# Shaping a nanobody interface against a LysR substrate binding domain

An arginine on a loop marked one end of the binding site on the target, a LysR substrate binding domain from Eubacteriales. Leading up to it was a strand that offered both backbone hydrogen bonds and nonpolar side chains. All structures described here were predicted, and all outcomes were computed from them rather than measured.

Target sequence: MLGEDSLALGFVCGDYEGAVNKVLVKQDKAYIVSKYTIDIDKLLQMQRIDYKSNYKSIEILNKCRNERYKENQHKGMFSGYIDFAWKLIDKGLGYTTCFLADEFKNKYNLELYSLLDSRGKNITRNTWFIYSKTKKFNKIEEEFIKFIQDKMISI

Starting nanobody (VHH) sequence: QVQLQESGGGLVQAGGSLRLSCAASGSTSGIVYMGWYRQAPGKQRELVAAIYSGGETDYANSVKGRFTISRDNAANTVYLQMNSLKPEDTAVYYCNVKKLILRAGSDGYWGQGTQVTVSS

In silico complex, binder last:
């Protein structure tokens, strides 16, 4: 939590508005995941499996559903944590929407479908390191900021 | 499934013009990207021009000012107006379409290509 409040630096998921510098640390891409090949035009007729997720991830995925299907009031079956959702999907009981990192290994050989924005780019959930543009940092904080900057340039 | 039908290719003298068309049929809802790519013999396929669902366009530097991409949303058809053609524009031109939801690892739907040959 940065900007006008007392927090000077930190890691945040999603867009942050404030007087901060930002370094991209992690980018996950949104997918639909299912056991079998799906007819994308009939996705609303399939059982959706929902799982416990953070608010920013839920917000992004709900926006995608609203934009694609016009109706987002259809509730999915809540499975609790995502690990159990994967087991239900592997049994052919439905599909889910989730964010996956580039290093994700599809060990269940599930079908994956990318969610794209209006420019044909993947929908992403970004994790940023942010630090105030206006607050003075001590030596340790400055060294930490530089360490993050140097480490993330190669990514 | 989306099926793409390209047309408008052919032989033209340098300095001339051609208009390529690509009509999309089948499951066309949710198309967010329509683009033209080209591939000359022995070369890698390269982007020529793209148009997005919001109307924004992108062009390869080699064709800026000479080529214009446009879209007829009602007909699900994308056009490439190619003016001031040069021999180096000679290639097979491919239409590419992407939908909001796309099988992972896929780069979308492709047409069969249409030959453009520019003689000097």
């Amino acid at each position: 939590m940065l900007g006008e409040d007392s927090l000077a630096l930190g890691f945040v998921c999603g867009d942050y508005e404030g007087a901060v510098n930002k370094v991209l640390v992690k980018q996950d891409k949104a997918y639909i995941v299912s056991k079998y090949t799906i007819d994308i035009d009939k996705l609303l007729q399939m059982q959706r499996i929902d799982y416990k997720s953070n608010y920013k991830s839920i917000e992004i995925l709900n926006k995608c559903r609203n934009e694609r299907y016009k109706e987002n009031q259809h509730k999915g079956m809540f499975s609790g944590y995502i690990d159990f959702a994967w087991k239900l999907i592997d049994k052919g009981l439905g599909y889910t929407t989730c964010f996956l990192a580039d290093e994700f290994k599809n060990k269940y050989n599930l079908e994956l479908y990318s969610l794209l924005d209006s420019r044909g780019k993947n929908i992403t959930r970004n994790t940023w390191f942010i630090y105030s543009k206006t607050k003075k940092f001590n030596k340790i904080e400055e060294e930490f900021i530089k360490f993050i900057q140097d480490k993330m340039i190669s990514i | 499934q989306v099926q793409l039908q390209e047309s408008g290719g052919g032989l033209v003298q340098a300095g001339g013009s051609l208009r390529l068309s690509c009509a999309a049929s089948g499951s066309t809802s949710g198309i967010v990207y329509m683009g033209w790519y080209r591939q000359a013999p022995g070369k890698q396929r390269e982007l020529v021009a793209a148009i997005y669902s919001g109307g924004e366009t992108d062009y390869a530097n080699s064709v800026k000012g000479r080529f214009t991409i446009s879209r007829d949303n009602a007909a699900n058809t994308v056009y490439l107006q190619m003016n001031s053609l040069k021999p180096e524009d000679t290639a097979v031109y491919y239409c590419n379409v992407k939908k909001l939801i796309l099988r992972a690892g896929s780069d979308g739907y492709w047409g069969q290509g249409t030959q453009v040959t520019v003689s000097s």

Residues were numbered sequentially along each chain. In the starting model, the binder's CDR2 met that arginine, Arg119, while CDR3 paired with the target strand from Leu112 to Leu116. Each step applied script-chosen edits to the reference, the best design up to that point.

## 1. Ile101Met + Ala104Trp

Ile101Met + Ala104Trp was strongly disfavored by the calculation. Binder Ile101 had nestled among target Ile32, Ile40, Arg68, Tyr113 and Leu115, and Ala104 against target Tyr31 and Leu112. No reliable complex was predicted afterwards. Flexible methionine or bulky tryptophan may have fitted poorly, but their effects could not be separated.

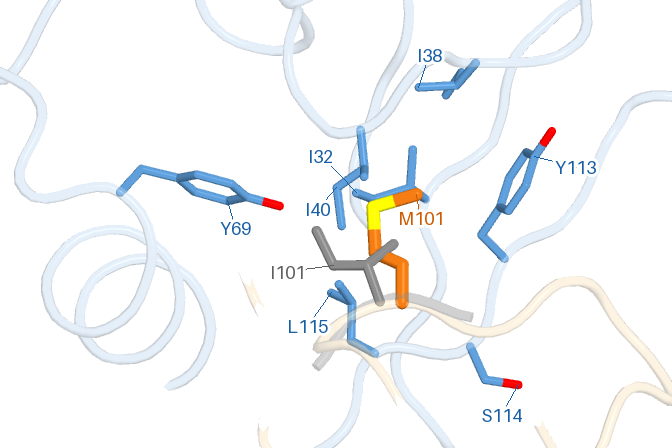
Ile101Met near target Ile32, Ile40, Tyr113 and Leu115, with the old side chain gray, the new one orange and target residues blue. These views use one predicted model apiece and draw its polar contacts as dashes; some don't hold up in repeat predictions, and the text doesn't count them.

## 2. Tyr52Glu + Lys98Gln

Tyr52Glu + Lys98Gln underperformed severely in silico. Tyr52 in CDR2 had rested against target Arg119, and Lys98 in CDR3 against target Leu116. Although glutamate could complement arginine, the binder could no longer be placed with confidence, perhaps because both replacements offered less packing surface.

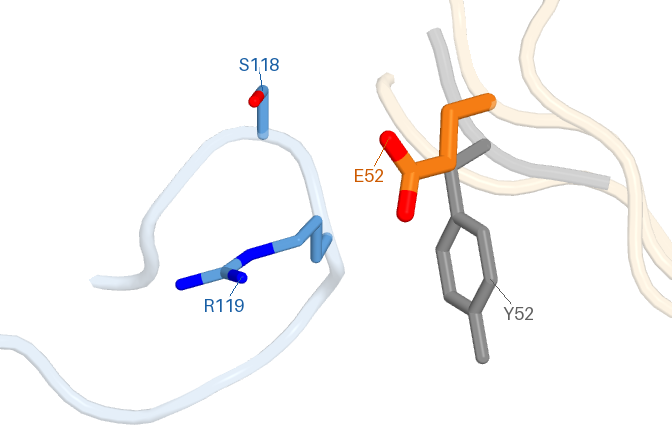
Tyr52Glu beside target Ser118 and Arg119.

## 3. Lys99Val + Leu102Tyr

Lys99Val + Leu102Tyr fell far behind the reference in silico. Binder Lys99 had formed a salt bridge with target Asp41, while Leu102 hydrogen-bonded to the backbone of target Ser114 and leaned on Leu116. The edits removed a charge and added a ring, leaving a model too uncertain to show which mattered.

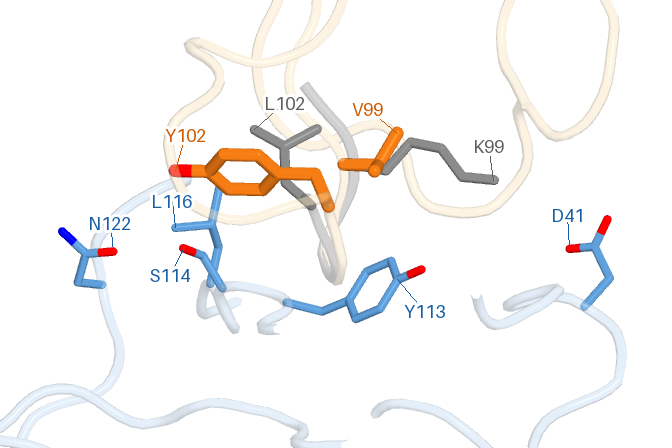
Lys99Val + Leu102Tyr with target Asp41, Ser114 and Leu116.

## 4. Glu56Trp + Arg103Trp

Glu56Trp + Arg103Trp was heavily disfavored. Salt bridges had joined binder Glu56 to target Arg119 and binder Arg103 to target Glu111. Uncharged tryptophan could replace neither, and no dependable binding mode emerged.

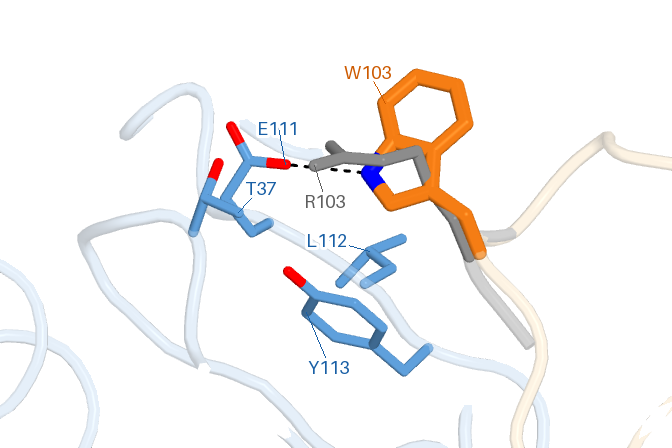
Arg103Trp near target Thr37, Glu111 and Tyr113.

## 5. Tyr52Ile + Ser53Asp

With Tyr52Ile + Ser53Asp, the design greatly underperformed in silico. These CDR2 positions had supplied a ring against target Arg119 and a hydrogen bond to the Ser118 backbone. The new arrangement was unresolved, so any penalty from losing the ring or the serine hydroxyl remained an inference.

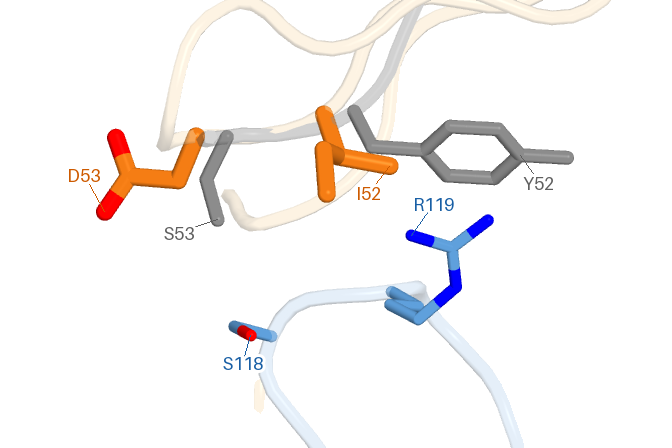
Tyr52Ile + Ser53Asp beside target Ser118 and Arg119.

## 6. Tyr33Phe + Arg103Leu

Tyr33Phe + Arg103Leu was disfavored by the calculation. Binder Leu103 still lay against target Tyr113, but lacked arginine's hydrogen bond to Thr37 and salt bridge to Glu111. Packing alone therefore seemed insufficient, although position 33 in CDR1 also lost a faint contact with target Arg119.

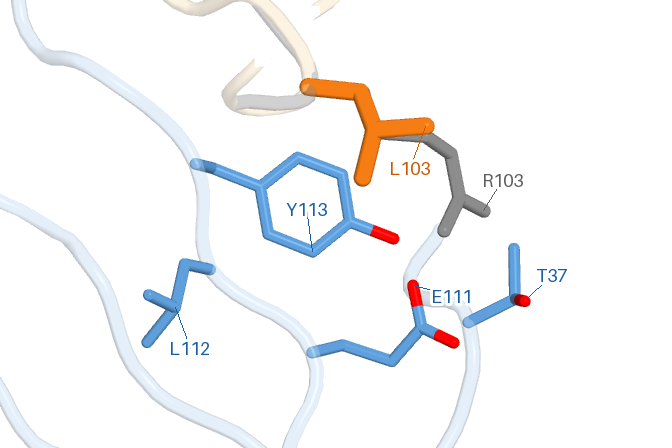
Arg103Leu with target Thr37, Glu111 and Tyr113.

## 7. Ser53Thr + Lys98Asp

Ser53Thr + Lys98Asp underperformed by a wide margin, yielding no trustworthy complex. Threonine retained a hydroxyl at the position bonded to target Ser118, whereas aspartate reversed the charge and shortened the chain that had met target Leu116. The latter was the more drastic edit, but neither was tested alone.

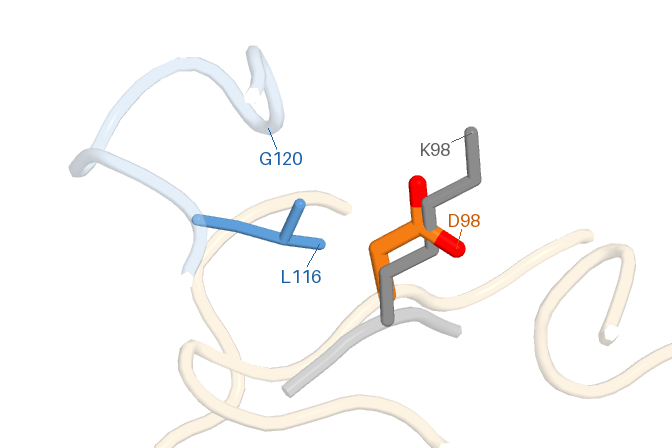
Lys98Asp near target Leu116 and Gly120.

## 8. Ile101Gln + Leu102Asn

Ile101Gln + Leu102Asn was sharply disfavored, and the starting design remained the reference. Polar amides replaced CDR3 side chains that had covered target Ile40, Leu115, Leu116 and their neighbors. The binder's placement became uncertain, plausibly because amides are costly to bury against hydrocarbon.

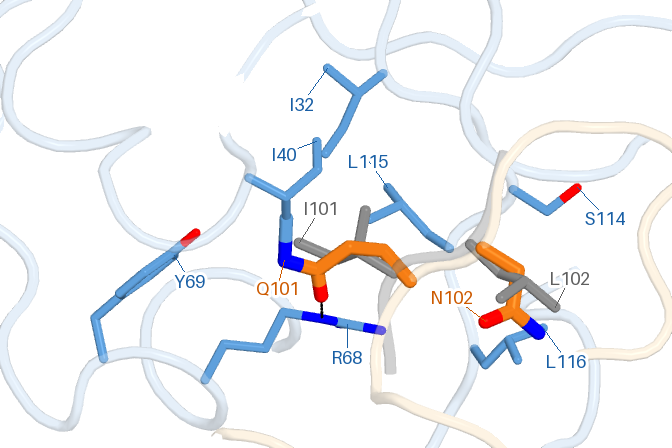
Ile101Gln + Leu102Asn among target Ile32, Ile40, Leu115 and Leu116.

## 9. Ser29Leu + Ala104Val

Ser29Leu + Ala104Val outperformed the reference in silico and replaced it. Binder Val104 kept alanine's packing against target Tyr31 and Leu112 and its backbone bond to Leu112. In CDR1, position 29 went from grazing target Asp41 to grazing Arg68 and Tyr69.

Elsewhere, binder Tyr52 gained contact with target Gly120 and binder Leu100 with target Asp117, while binder Asp58 lost its salt bridge to Arg119. Modestly greater nonpolar surface may have helped, though neither edit could be credited individually.

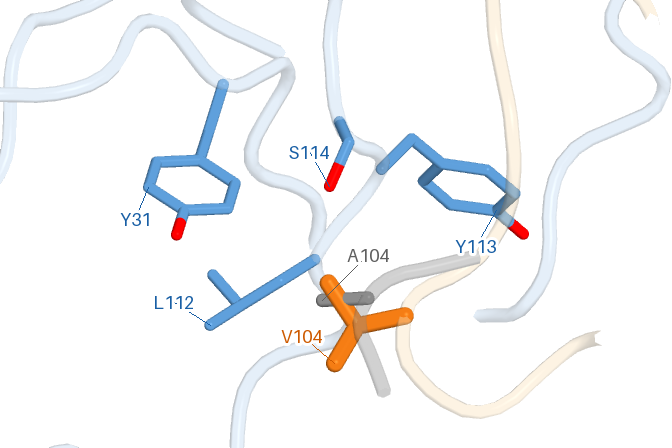
Ala104Val beside target Tyr31 and Leu112.

## 10. Ser27Asn + Leu29Glu

Ser27Asn + Leu29Glu left the calculation essentially unmoved and was not retained. Binder position 27 exchanged a hydrogen bond to target Asp41 for simple packing. Glu29 only brushed target Arg68, forming no salt bridge, and lost leucine's light contact with Tyr69.

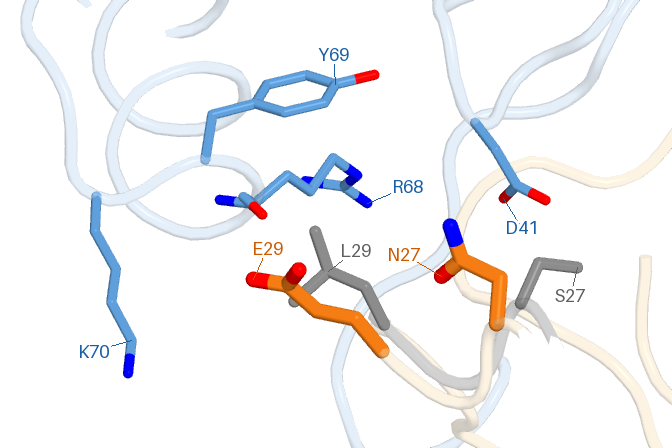
Ser27Asn + Leu29Glu near target Asp41, Arg68 and Tyr69.

## 11. Leu100Ile + Leu102Tyr

Leu100Ile + Leu102Tyr was strongly disfavored. Both CDR3 positions kept their backbone bonds to the target strand. Ile100 stayed against target Arg68 but traded packing with Asp117 for Leu116, and Tyr102 lay against Ser114 as well as Leu116. These contacts did not explain so large a decline.

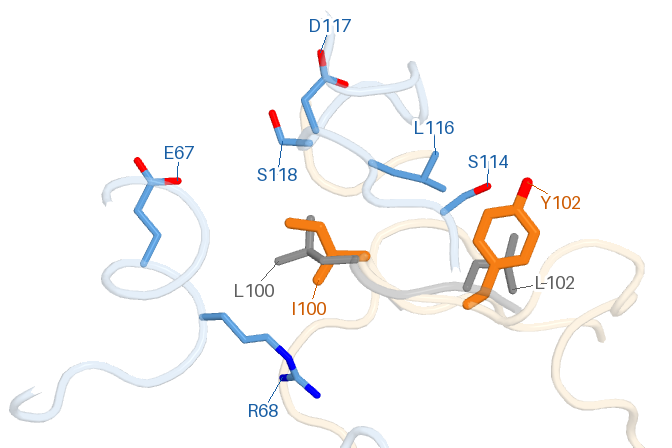
Leu100Ile + Leu102Tyr with target Arg68, Ser114, Leu116 and Asp117.

## 12. Val32Ile + Leu100Ser

Val32Ile + Leu100Ser was favored by the calculation and carried forward. Binder Ser100 preserved the backbone bond to target Leu116 and the packing against Arg68, adding a hydrogen bond to that arginine. Binder position 32 shifted from target Ser118 to Leu116, a better chemical match for an aliphatic side chain.

Either edit could have contributed. The surroundings also adjusted, with binder Lys99 switching its salt bridge from target Asp41 to Asp39.

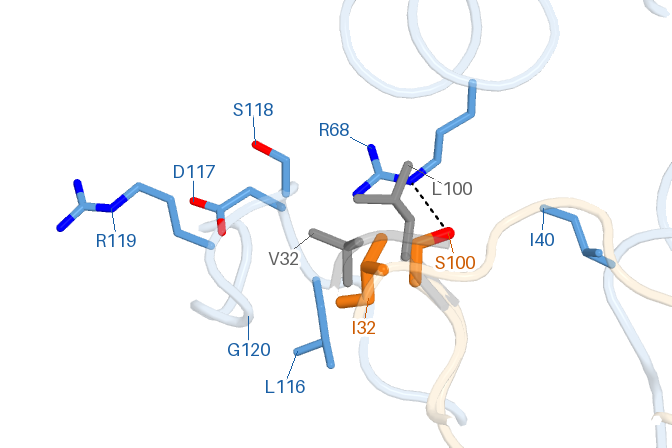
Val32Ile + Leu100Ser near target Arg68, Leu116 and Ser118.

## 13. Glu56Asp

Glu56Asp performed on a par with the reference and was set aside. The shorter CDR2 side chain stopped packing against target Arg119 but maintained the salt bridge, suggesting that its length mattered little.

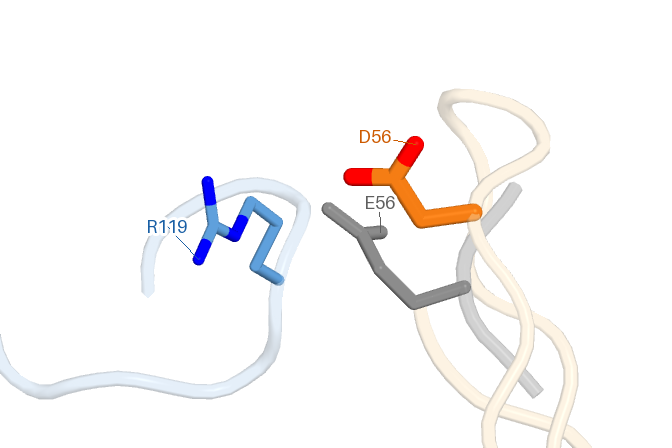
Glu56Asp beside target Arg119.

## 14. Ser53His + Ser100Ile

Ser53His + Ser100Ile underperformed in silico. Binder His53 made only glancing contact with target Ser118, whose backbone serine had hydrogen-bonded. Ile100 retained packing against target Arg68 and the backbone bond to Leu116, but lost the hydrogen bond to the arginine. Either missing bond might have been responsible.

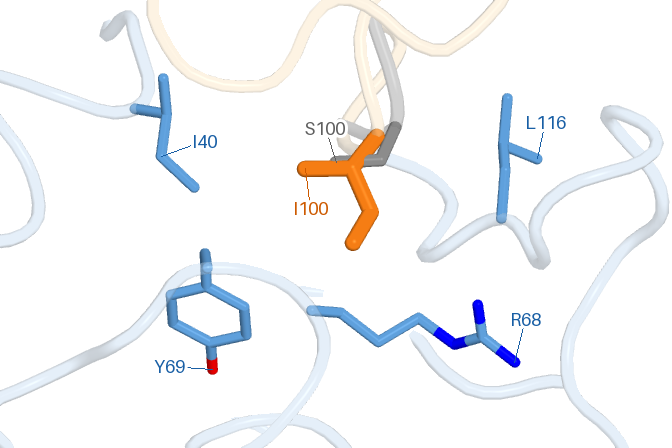
Ser100Ile with target Arg68 and Leu116.

## 15. Ser100Asp

Ser100Asp was favored and became the new reference. Binder Asp100 formed a salt bridge with target Arg68 in place of serine's hydrogen bond, and its backbone stayed paired with Leu116. As a lone edit, it tied the gain to this position, most likely through charge complementarity.

Nearby, binder Ser27 and Lys99 released target Asp39, while framework Gln1 gained a backbone hydrogen bond to target Asp41.

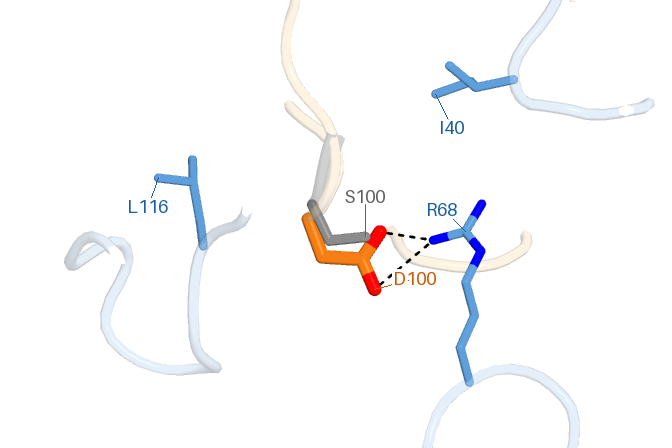
Ser100Asp near target Ile40, Arg68 and Leu116.

## 16. Leu29Tyr + Glu56Gln

Leu29Tyr + Glu56Gln made no appreciable difference in silico, so the reference stood. Where binder Leu29 had rested against target Arg68 and Tyr69, tyrosine kept the Arg68 contact and hydrogen-bonded to the Glu67 and Arg68 backbones. Binder Gln56 lay against target Arg119, which glutamate by then scarcely reached. Added contacts thus brought no net predicted benefit.

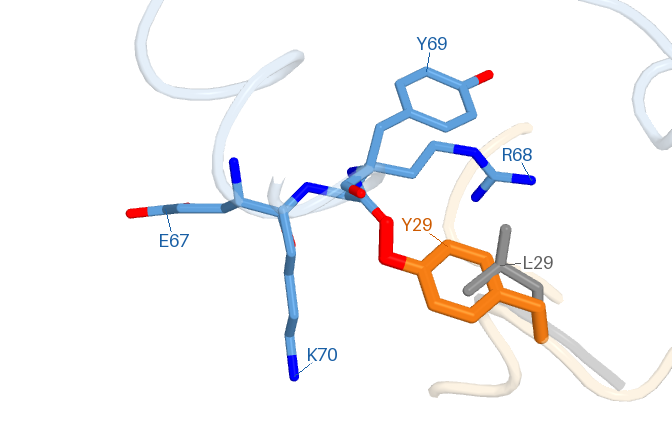
Leu29Tyr beside target Glu67, Arg68 and Tyr69.

## 17. Leu102Phe

Leu102Phe was disfavored by the calculation. Binder Phe102 held the backbone bond to target Ser114 but lost leucine's packing against Leu116, and binder Lys99 lost contact with target Ile40. Consistent with the tyrosine variants, this suggested that a branched aliphatic chain suited the position better than a flat ring.

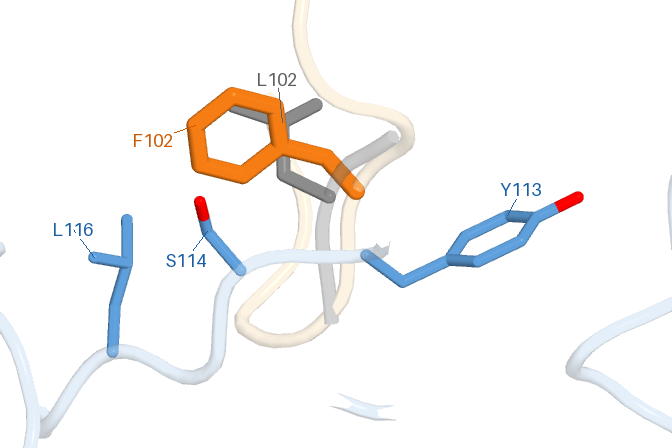
Leu102Phe with target Tyr113, Ser114 and Leu116.

## The resulting design and the target's preferences

The best design came from step 15 and carried Ser29Leu + Val32Ile + Leu100Asp + Ala104Val. It far outperformed the starting nanobody in silico, with a confidently predicted interface.

Final sequence: QVQLQESGGGLVQAGGSLRLSCAASGSTLGIIYMGWYRQAPGKQRELVAAIYSGGETDYANSVKGRFTISRDNAANTVYLQMNSLKPEDTAVYYCNVKKDILRVGSDGYWGQGTQVTVSS

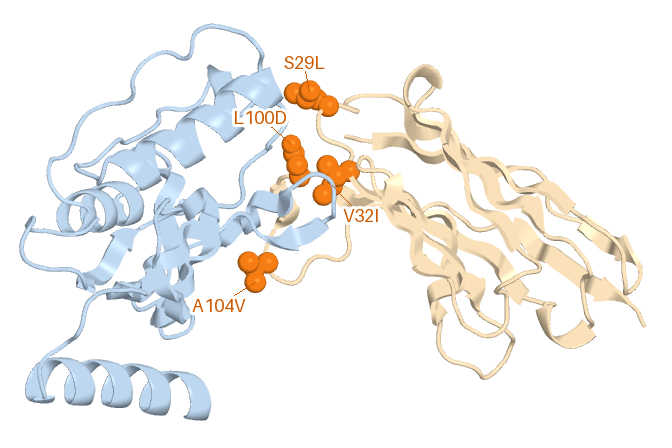
The whole final complex, with the target pale blue, the binder pale orange and side chains that differ from the start as orange spheres.

The predictions favored a CDR3 whose backbone at positions 100, 102 and 104 paired with target Leu116, Ser114 and Leu112. Single edits gave the clearest side-chain preferences: aspartate at 100, facing target Arg68, and leucine rather than phenylalanine at 102.

Paired edits more tentatively supported isoleucine at 101 in the nonpolar cluster, compact valine at 104, and binder Lys99 and Arg103 opposite target Asp41 and Glu111. They also supported binder Ile32 and Lys98 near target Leu116, and binder Tyr52 and Ser53 by the Arg119 loop. Binder positions 27, 29 and 56 appeared more tolerant. The calculations argued against designs with aromatic rings at 102 to 104, polar amides at 101 and 102, or uncharged residues at 99 and 103.